# Designing a minibinder against a Valvatida galectin

How can a small helical protein grip a surface that mixes charged side chains, nonpolar side chains and exposed backbone? This site on a galectin from Valvatida offers all three, across its N-terminal loop and neighboring strands and loops. Covering nonpolar groups releases water favorably, whereas covering polar groups carries a cost unless they find new partners.

Target sequence: MRLCCYRRSLPLPYLDTIPGGMRQGKNIVVKVTIKPNPTSFQINLQCGMCNNPRSDIAFHFNPRFNEQAISMNTLRDTKWDATDQRHGTNFPFHPNGAYEIMFQCEQHQFKVALNGSHLLDFKHRLPFQNISALAVDGDCVVTEINYQ

Starting binder: DQVVSEETYERMIKTFRERLSGLKSVSEIIKTVAFDTLAVNYDAGADKEEFLQALRPQFVGQLSEEEIEKLVDTFLEVVKEMAEALAQ

The predicted pose of the binder on its target:
């Protein structure tokens, strides 16, 4: 008997519109499992679905296993901001682990919860109202995306 | 070996959570995430110590060792019962 979560997975790279766009009080829930030998994965809250020129990314959430840190940044006008925000204390993601990641849109920031507990904040660098799409890629399997 | 259907997987999670209703300090989100972590490791051929090691770092400061052991033991019960049902 095999439980095989891959039959429940969404294809990666994942890219789709956020129903109703982003607004204050909206939550995005992404359920992932981490591959056995991961390098990184990313979840992007983006301002469109264009690749050329690349749409702005208001919130790039990028757990990096090789660095044991979560890198967070903003892409605007095809350029990353010079300074990322990093969360390196007690890096929470492990190979073969399953996680629920919630992005909570507030007036001045996103709050990020992991498995129902607060993880970090990310202050808005771009207006959250410009966010229209969710992208997920990297060394994970996405089993569920919910909007609340 | 057979891969369980999505319906069967969801029933197993539901049974798992029901048997853990006595762990009132452990949220339903944590129970569901723990089941999913254990399922990934089950398919990888984990033994009991490997199941424990999969959960310990994930829930540092959130779950006691006793709660982690209960999660693993309950998972193995549910999996064993389903495997026996499929073998009938």
């Amino acid at each position: 008997m095999r439980l095989c979560c891959y039959r429940r997975s969404l294809p990666l790279p994942y890219l789709d519109t956020i129903p109703g766009g982003m607004r204050q009080g909206k939550n995005i829930v992404v359920k992932v499992t981490i591959k056995p030998n991961p390098t990184s994965f990313q979840i992007n809250l983006q301002c469109g679905m264009c690749n050329n020129p690349r749409s702005d990314i208001a919130f790039h959430f990028n757990p990096r296993f090789n660095e044991q840190a979560i890198s967070m940044n903003t892409l605007r006008d095809t350029k990353w901001d010079a300074t990322d925000q990093r969360h390196g204390t007690n890096f929470p993601f492990h190979p073969n682990g399953a996680y629920e990641i919630m992005f909570q849109c507030e007036q001045h920031q996103f709050k990020v919860a992991l498995n129902g507990s607060h993880l970090l904040d990310f202050k808005h660098r771009l207006p959250f109202q410009n966010i229209s799409a969710l992208a997920v890629d990297g060394d994970c399997v996405v089993t569920e995306i919910n909007y609340q | 070996d057979q891969v369980v259907s999505e319906e069967t997987y969801e029933r197993m999670i539901k049974t798992f959570r029901e048997r853990l209703s006595g762990l009132k300090s452990v949220s339903e989100i944590i129970k569901t995430v723990a089941f999913d972590t254990l399922a990934v490791n089950y398919d990888a051929g984990a033994d009991k110590e490997e199941f424990l090691q999969a959960l310990r770092p994930q829930f540092v400061g959130q779950l006691s060792e006793e709660e982690i052991e209960k999660l693993v033991d309950t998972f193995l019960e549910v999996v064993k019962e389903m495997a026996e049902a499929l073998a009938q």

Every structure and outcome here is computed, and none has been checked by experiment.

In the starting model, the binder's N-terminus runs alongside the target's, helices 1, 2 and 4 surround target M1 and L3, and helices 2 and 3 meet the region around target A98. Each variant is made from, and compared with, the best design so far, called the template. Substitutions are always in the binder.

## E10D, A44Q, V60K and K70A

Problem: E10 in helix 1, A44 in helix 2, V60 in a loop and K70 in helix 4 all lack lasting target contacts. Does replacing them matter?

Solution: The variant is predicted to be beneficial and becomes the template. D10 forms a salt bridge with target R8, and Q44 hydrogen-bonds to target N96, while K60 and A70 remain unengaged. The new polar contacts probably explain the gain, though neither is tested alone.

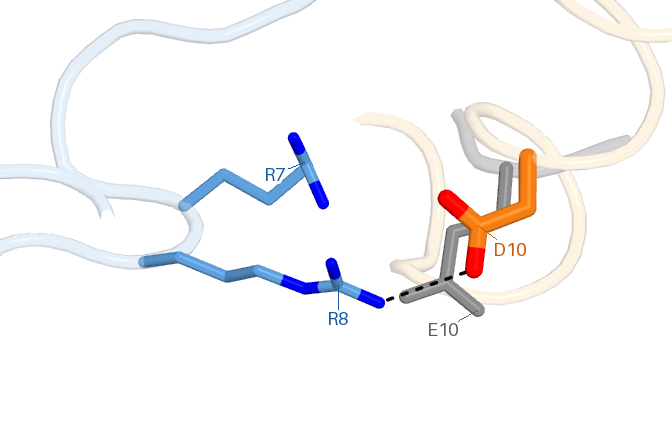
E10D beside target R7 and R8, with the old side chain gray, the new one orange and target residues blue. Throughout, dashed lines are the polar contacts of just the one model drawn; the text follows the consensus of the predictions, so the two can differ.

## E6D and D36E

Problem: E6 in helix 1 forms a salt bridge with target R8, and D36 in helix 2 only grazes target A98. What follows from shortening one acid and lengthening the other?

Solution: The pair is computed to be favorable and is carried forward. D6 pairs with target R7 and R8 and adds a backbone hydrogen bond to the latter, while E36 reaches target K31. Charge is unchanged, so better carboxylate placement at either position may be responsible.

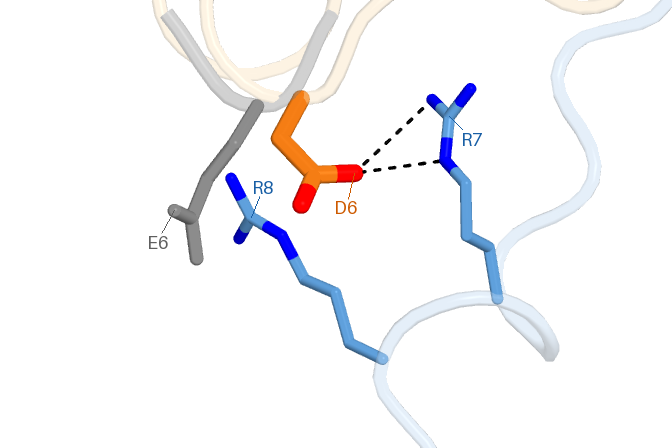
E6D with target R7 and R8.

## V40Y and N41K

Problem: In helix 2, V40 rests against target N96, which N41 merely brushes. How do larger side chains fare?

Solution: The change is predicted to be neutral, so the template stays. Y40 spreads over target T33, P36 and N96, and K41 also meets target N96. The added contact brings no evident gain.

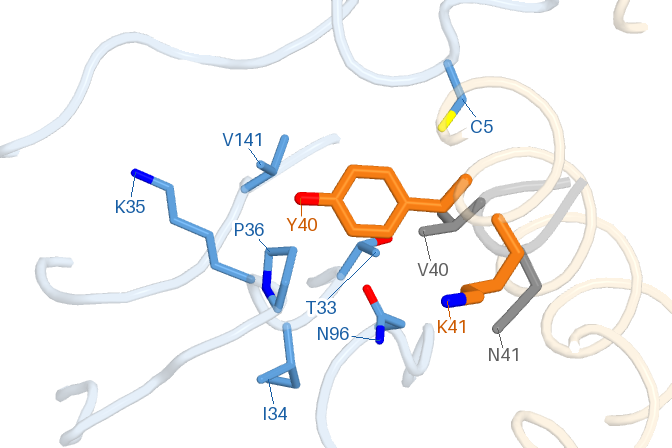
V40Y and N41K near target T33, P36 and N96.

## Q2N and T37M

Problem: Loop residue Q2 pairs backbone to backbone with target R2. T37 in helix 2 touches target G97 and hydrogen-bonds to the backbone of target A98. What do these replacements do?

Solution: They are expected to hurt badly and are dropped. N2 keeps the backbone pairing, but M37 touches target A98 without the hydrogen bond, and binder E36 loses its salt bridge. The missing threonine hydroxyl is the likelier cause.

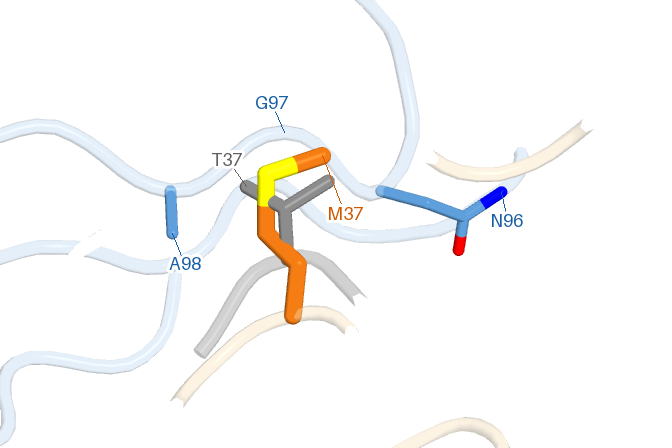
T37M beside target N96, G97 and A98.

## Q2D, D10Q, I29H and D43Q

Problem: Q2 pairs with the target backbone, and D10 with target R8. In helix 2, I29 contacts target E100 and N115, while D43 hydrogen-bonds to the backbone of target L3 and C4. What happens when all four change?

Solution: The variant is predicted to be strongly deleterious and is discarded. No reliable bound arrangement emerges, so contacts cannot show which substitution is responsible.

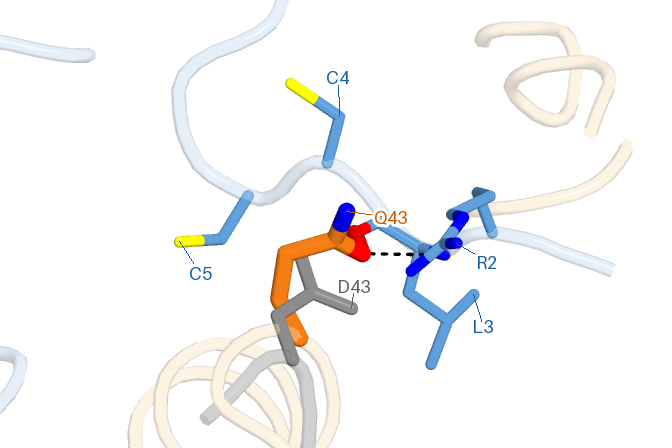
D43Q with target R2, L3, C4 and C5.

## V33S

Problem: V33 in helix 2 lies against target Y99 and N115. How does a small hydroxyl-bearing residue compare?

Solution: Serine is computed to be highly unfavorable, and valine stays. S33 hydrogen-bonds to target N115 but gives up the packing against target Y99. A bond that competes with water apparently cannot repay the lost nonpolar contact.

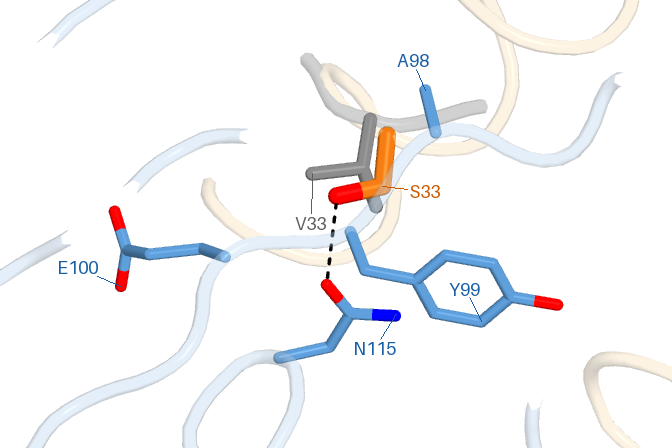
V33S among target A98, Y99, E100 and N115.

## I29H

Problem: Binder I29 leans on target E100 and N115, both polar. What does histidine do here?

Solution: This substitution is expected to hurt considerably and is not kept. H29 adds hydrogen bonds to the backbone of target N115 and G116, but binder V33 loses target Y99 and binder E36 loses target K31. Accommodating the ring may shift helix 2.

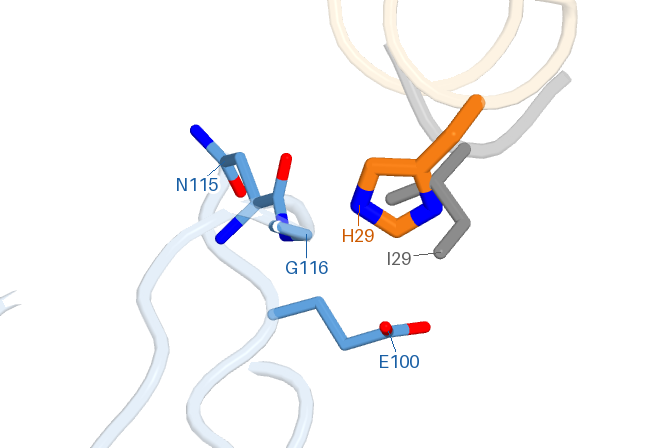
I29H near target E100, N115 and G116.

## D6P, V33T, V40M and Y42F

Problem: D6 engages target R7 and R8. Along helix 2, V33 meets target Y99 and N115, V40 meets target N96, and Y42 covers target M1 and L3. How does this combination fare?

Solution: It is predicted to be severely deleterious, leaving the template unchanged. T33, M40 and F42 keep or extend their packing, but P6 cannot form salt bridges, and binder V4 and Q44 lose hydrogen bonds. These polar losses may contribute, though no substitution is isolated.

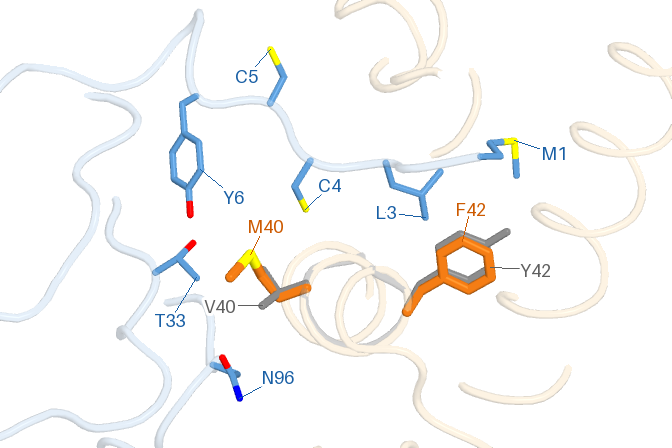
V40M and Y42F with target M1, L3, C4, T33 and N96.

## Y42I

Problem: Binder Y42 spans target M1 and L3. What happens with a branched aliphatic side chain instead?

Solution: Isoleucine is computed to be very unfavorable, so tyrosine remains. I42 touches target L3 but no longer target M1, and binder D1, V4 and D43 also lose contacts. A broad aromatic ring probably helps seat the target's N-terminal loop.

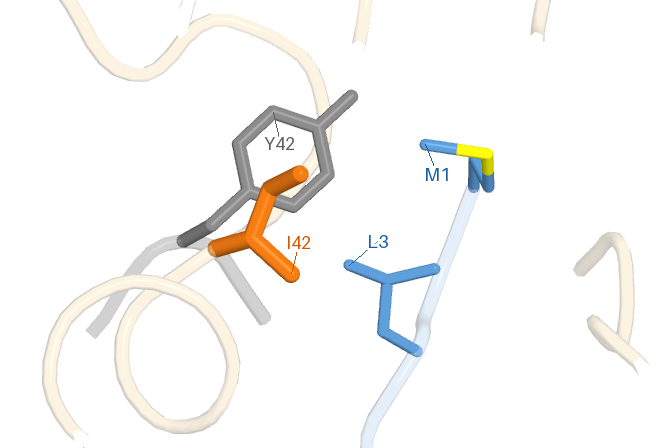
Y42I beside target M1 and L3.

## D1S, V3L, D10M and V33S

Problem: In the binder's opening loop, D1 hydrogen-bonds to the backbone of target M1, and V3 touches target C4. D10 pairs with target R8, and V33 contacts target Y99 and N115. What is the net effect?

Solution: The set is expected to hurt greatly and is rejected. Binder L3 packs more widely, but S1 loses the hydrogen bond and M10 the salt bridge. S33 again trades packing for a bond to target N115, which, judging from V33S alone, could suffice to explain the drop.

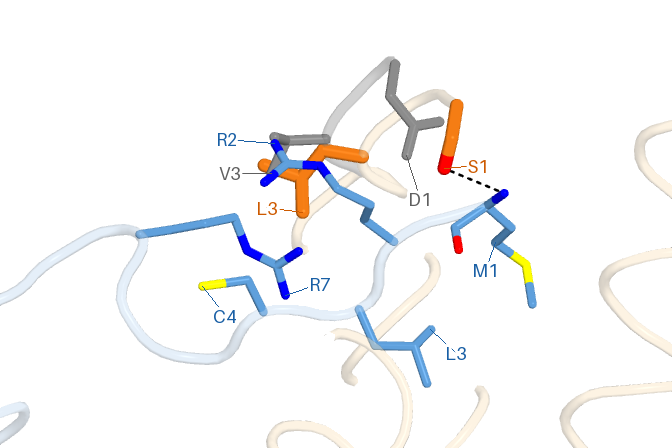
V3L and D1S near target M1, R2, L3 and C4.

## D43H and Q58V

Problem: D43 hydrogen-bonds to the backbone of target L3 and C4. Q58 in helix 3 does likewise with target A98 and touches target Y99. How do histidine and valine compare?

Solution: Together they are predicted to be strongly deleterious, and neither is kept. H43 only skims target M1, while V58 retains target Y99 without the hydrogen bond. Binder V4 also loses its backbone pairing. Leaving target backbone groups without partners is the probable cost.

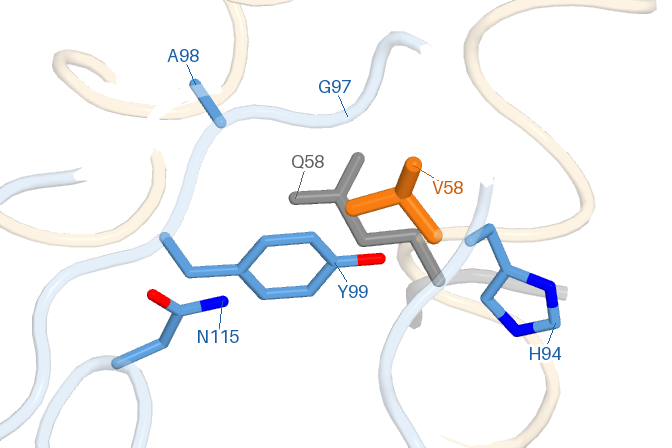
Q58V with target H94, A98 and Y99.

## V33N and E36L

Problem: V33 sits against target Y99 and N115, and E36 pairs with target K31. What if the nonpolar position turns polar and the charged one nonpolar?

Solution: The exchange is computed to be sharply unfavorable and is set aside. N33 hydrogen-bonds to target N115 and touches target A98 and Y99, while L36 trades the salt bridge for contact with target A98. Burying an amide, losing the charge pair, or both could be responsible.

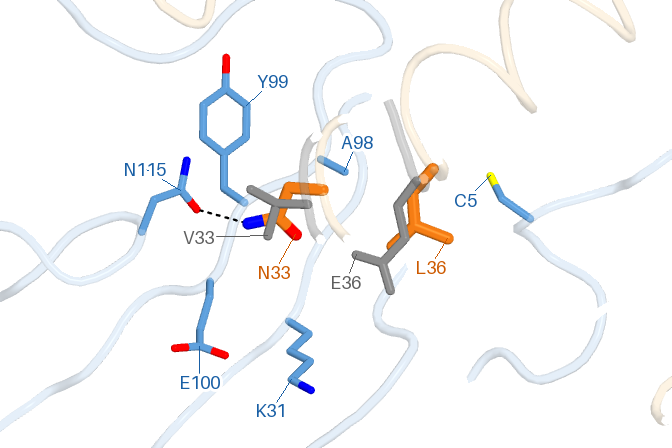
V33N and E36L among target K31, A98, Y99 and N115.

## T37M

Problem: Binder T37 contacts target G97 and bonds to the backbone of target A98. How does methionine fare with binder Q2 left in place?

Solution: Alone, it is still expected to hurt badly, so threonine stays. M37 touches target A98 but lacks the hydrogen bond, and binder V33 slips off target Y99. This spot seems to suit a short side chain with a hydroxyl.

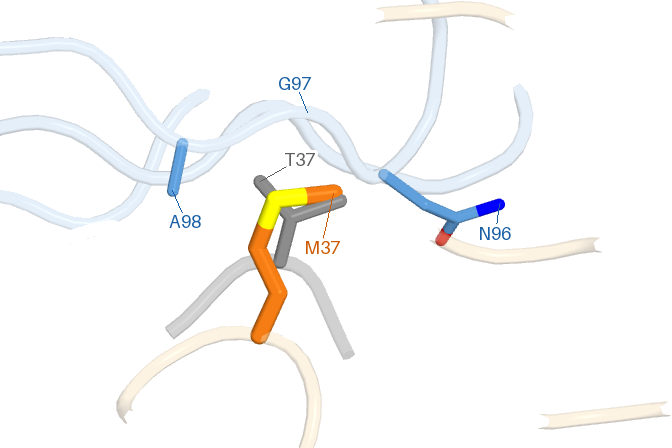
T37M with target N96, G97 and A98.

## N41L

Problem: Binder N41 makes only glancing contact with target N96. What does a similarly sized hydrocarbon do?

Solution: Leucine is predicted to be beneficial and joins the template. L41 settles against target N96, and binder V33 gains target A98, although binder P57 loses its packing with target H94. Leucine plausibly covers this surface without the cost of stripping water from an amide or from a charge, as in the earlier lysine.

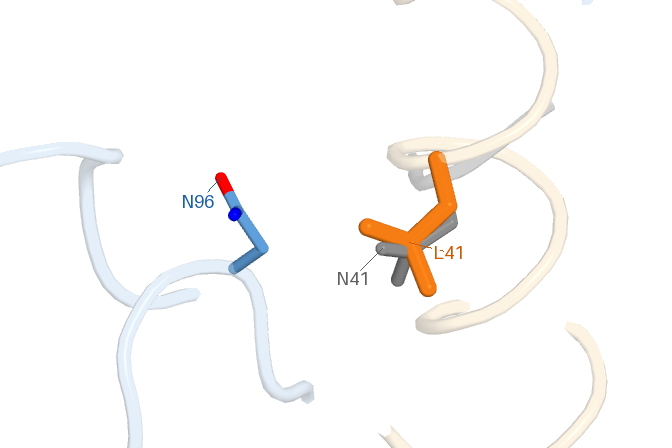
N41L beside target N96.

## P57I

Problem: P57 in helix 3 makes a backbone hydrogen bond to target H94. What is the effect of isoleucine?

Solution: The variant is computed to be neutral, and the template stands. I57 rests against target H94 in place of the hydrogen bond, apparently an even trade.

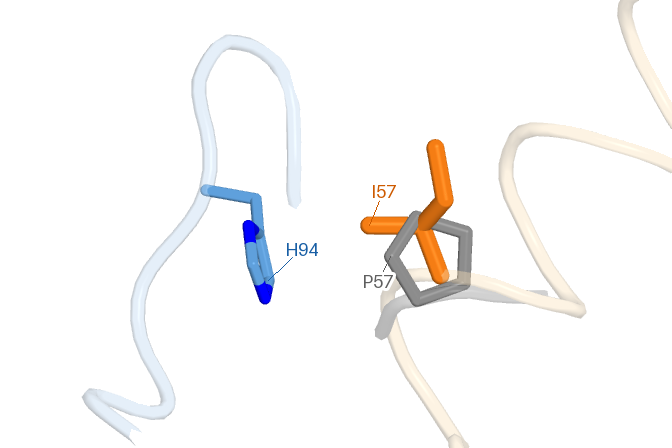
P57I beside target H94.

## D6E, V78I, V79A and M82E

Problem: D6 forms salt bridges with target R7 and R8. In helix 4, V78 has no lasting contact, V79 grazes target M1 and L3, and M82 touches target M1. What do these substitutions change?

Solution: They are predicted to be neutral overall and are not adopted. E6 touches target R8 without the salt bridges, E82 still meets target M1, and I78 and A79 contribute little contact. The D6 salt bridges may be dispensable, unless another substitution compensates.

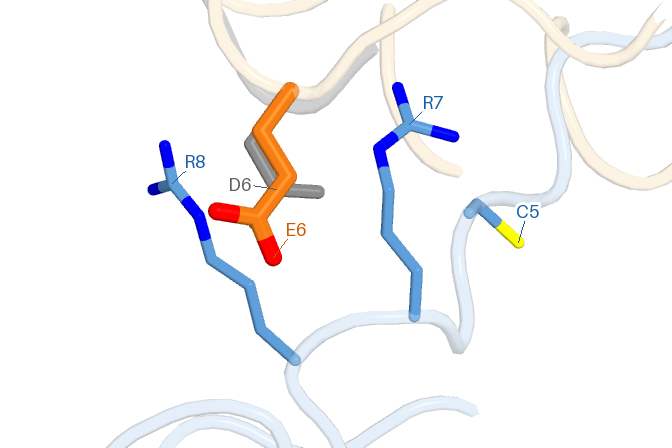
D6E near target C5, R7 and R8.

## Q2V and M82Q

Problem: Q2 pairs with the backbone of target R2, and M82 lies against target M1. Does side-chain identity matter here?

Solution: The pair is expected to make little difference, so the template is retained. V2 and Q82 preserve those contacts, presumably because the first uses its main chain and the second resembles methionine in length.

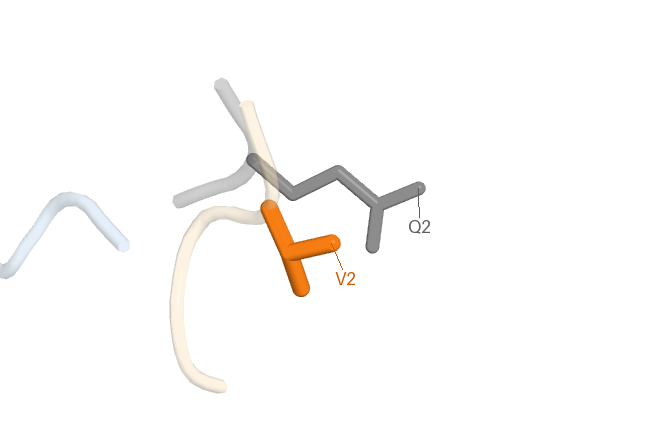
Q2V in the binder, with no target residue near enough to draw.

## Q2L, Q44R, Q58L and V79A

Problem: Q2 pairs with target R2, Q44 bonds to target N96, Q58 engages target A98 and Y99, and V79 brushes target M1 and L3. How does this variant fare?

Solution: It is computed to be highly unfavorable and is dropped. L2 and R44 keep their hydrogen bonds, and A79 remains marginal. L58, however, abandons the target's A98 backbone and Y99 for target H94. That loss is the leading suspect, although binder D6 and P57 also lose polar contacts.

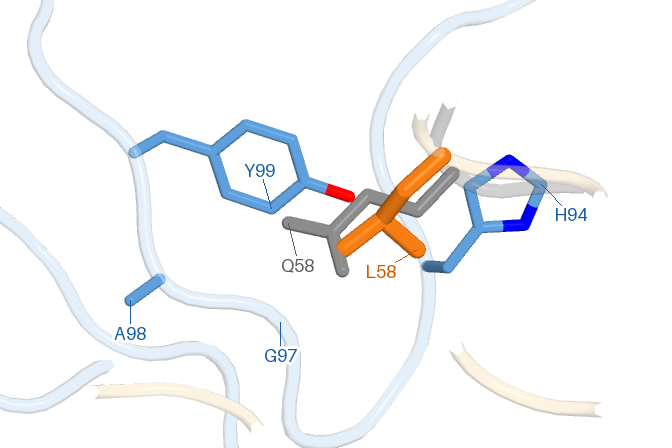
Q58L with target H94, G97, A98 and Y99.

## V3W, L41Q, Q58Y and L86Y

Problem: V3 touches target R2 and C5, L41 meets target N96, Q58 engages target A98 and Y99, and L86 in helix 4 contacts target M1. What do three aromatics and an amide do?

Solution: They are predicted to be severely deleterious and are not kept. The complex cannot be modelled with confidence, so crowding by the rings is only a guess.

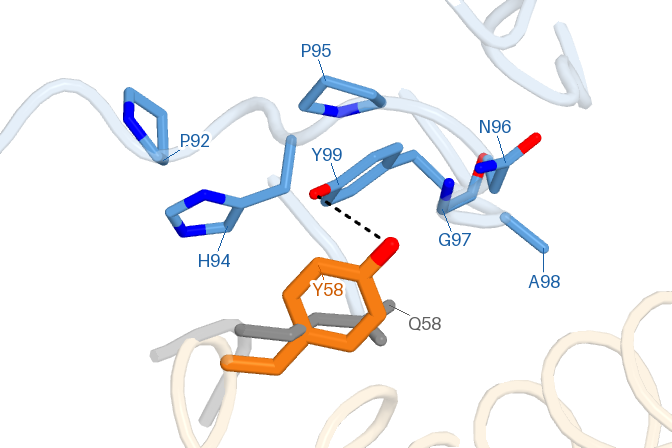
Q58Y near target H94, N96, A98 and Y99.

## The best design

The best design is the template established by N41L, which also carries E6D, E10D, D36E, A44Q, V60K and K70A. Its interface is modelled confidently and is predicted to be far better than the starting one.

Final sequence: DQVVSDETYDRMIKTFRERLSGLKSVSEIIKTVAFETLAVLYDQGADKEEFLQALRPQFKGQLSEEEIEALVDTFLEVVKEMAEALAQ

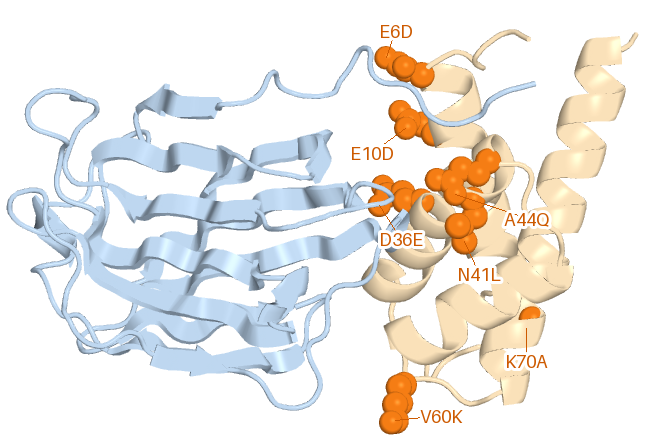
The final complex, with the target pale blue, the binder pale orange and side chains that differ from the start as orange spheres.

## What this target wants from a binder

The predictions favor polar side chains that hydrogen-bond to the target's backbone: binder T37 and Q58 at target A98, and binder D43 at target L3 and C4. The evidence is firmest for T37, the only one replaced alone.

They also favor aliphatic residues at binder I29, V33 and L41, even against polar target neighbors, and an aromatic ring at binder Y42 over target M1 and L3. Around these, the favored design places acids at binder positions 6, 10 and 36 opposite target R7, R8 and K31, and binder Q44 beside target N96, though their separate contributions are unresolved.

Binder positions 2, 40, 57 and 82 appear to tolerate some change. The predictions argue against removing partners of the target backbone, replacing the ring at binder position 42 with a smaller aliphatic group, or making binder positions 29 and 33 polar, even when that adds a hydrogen bond.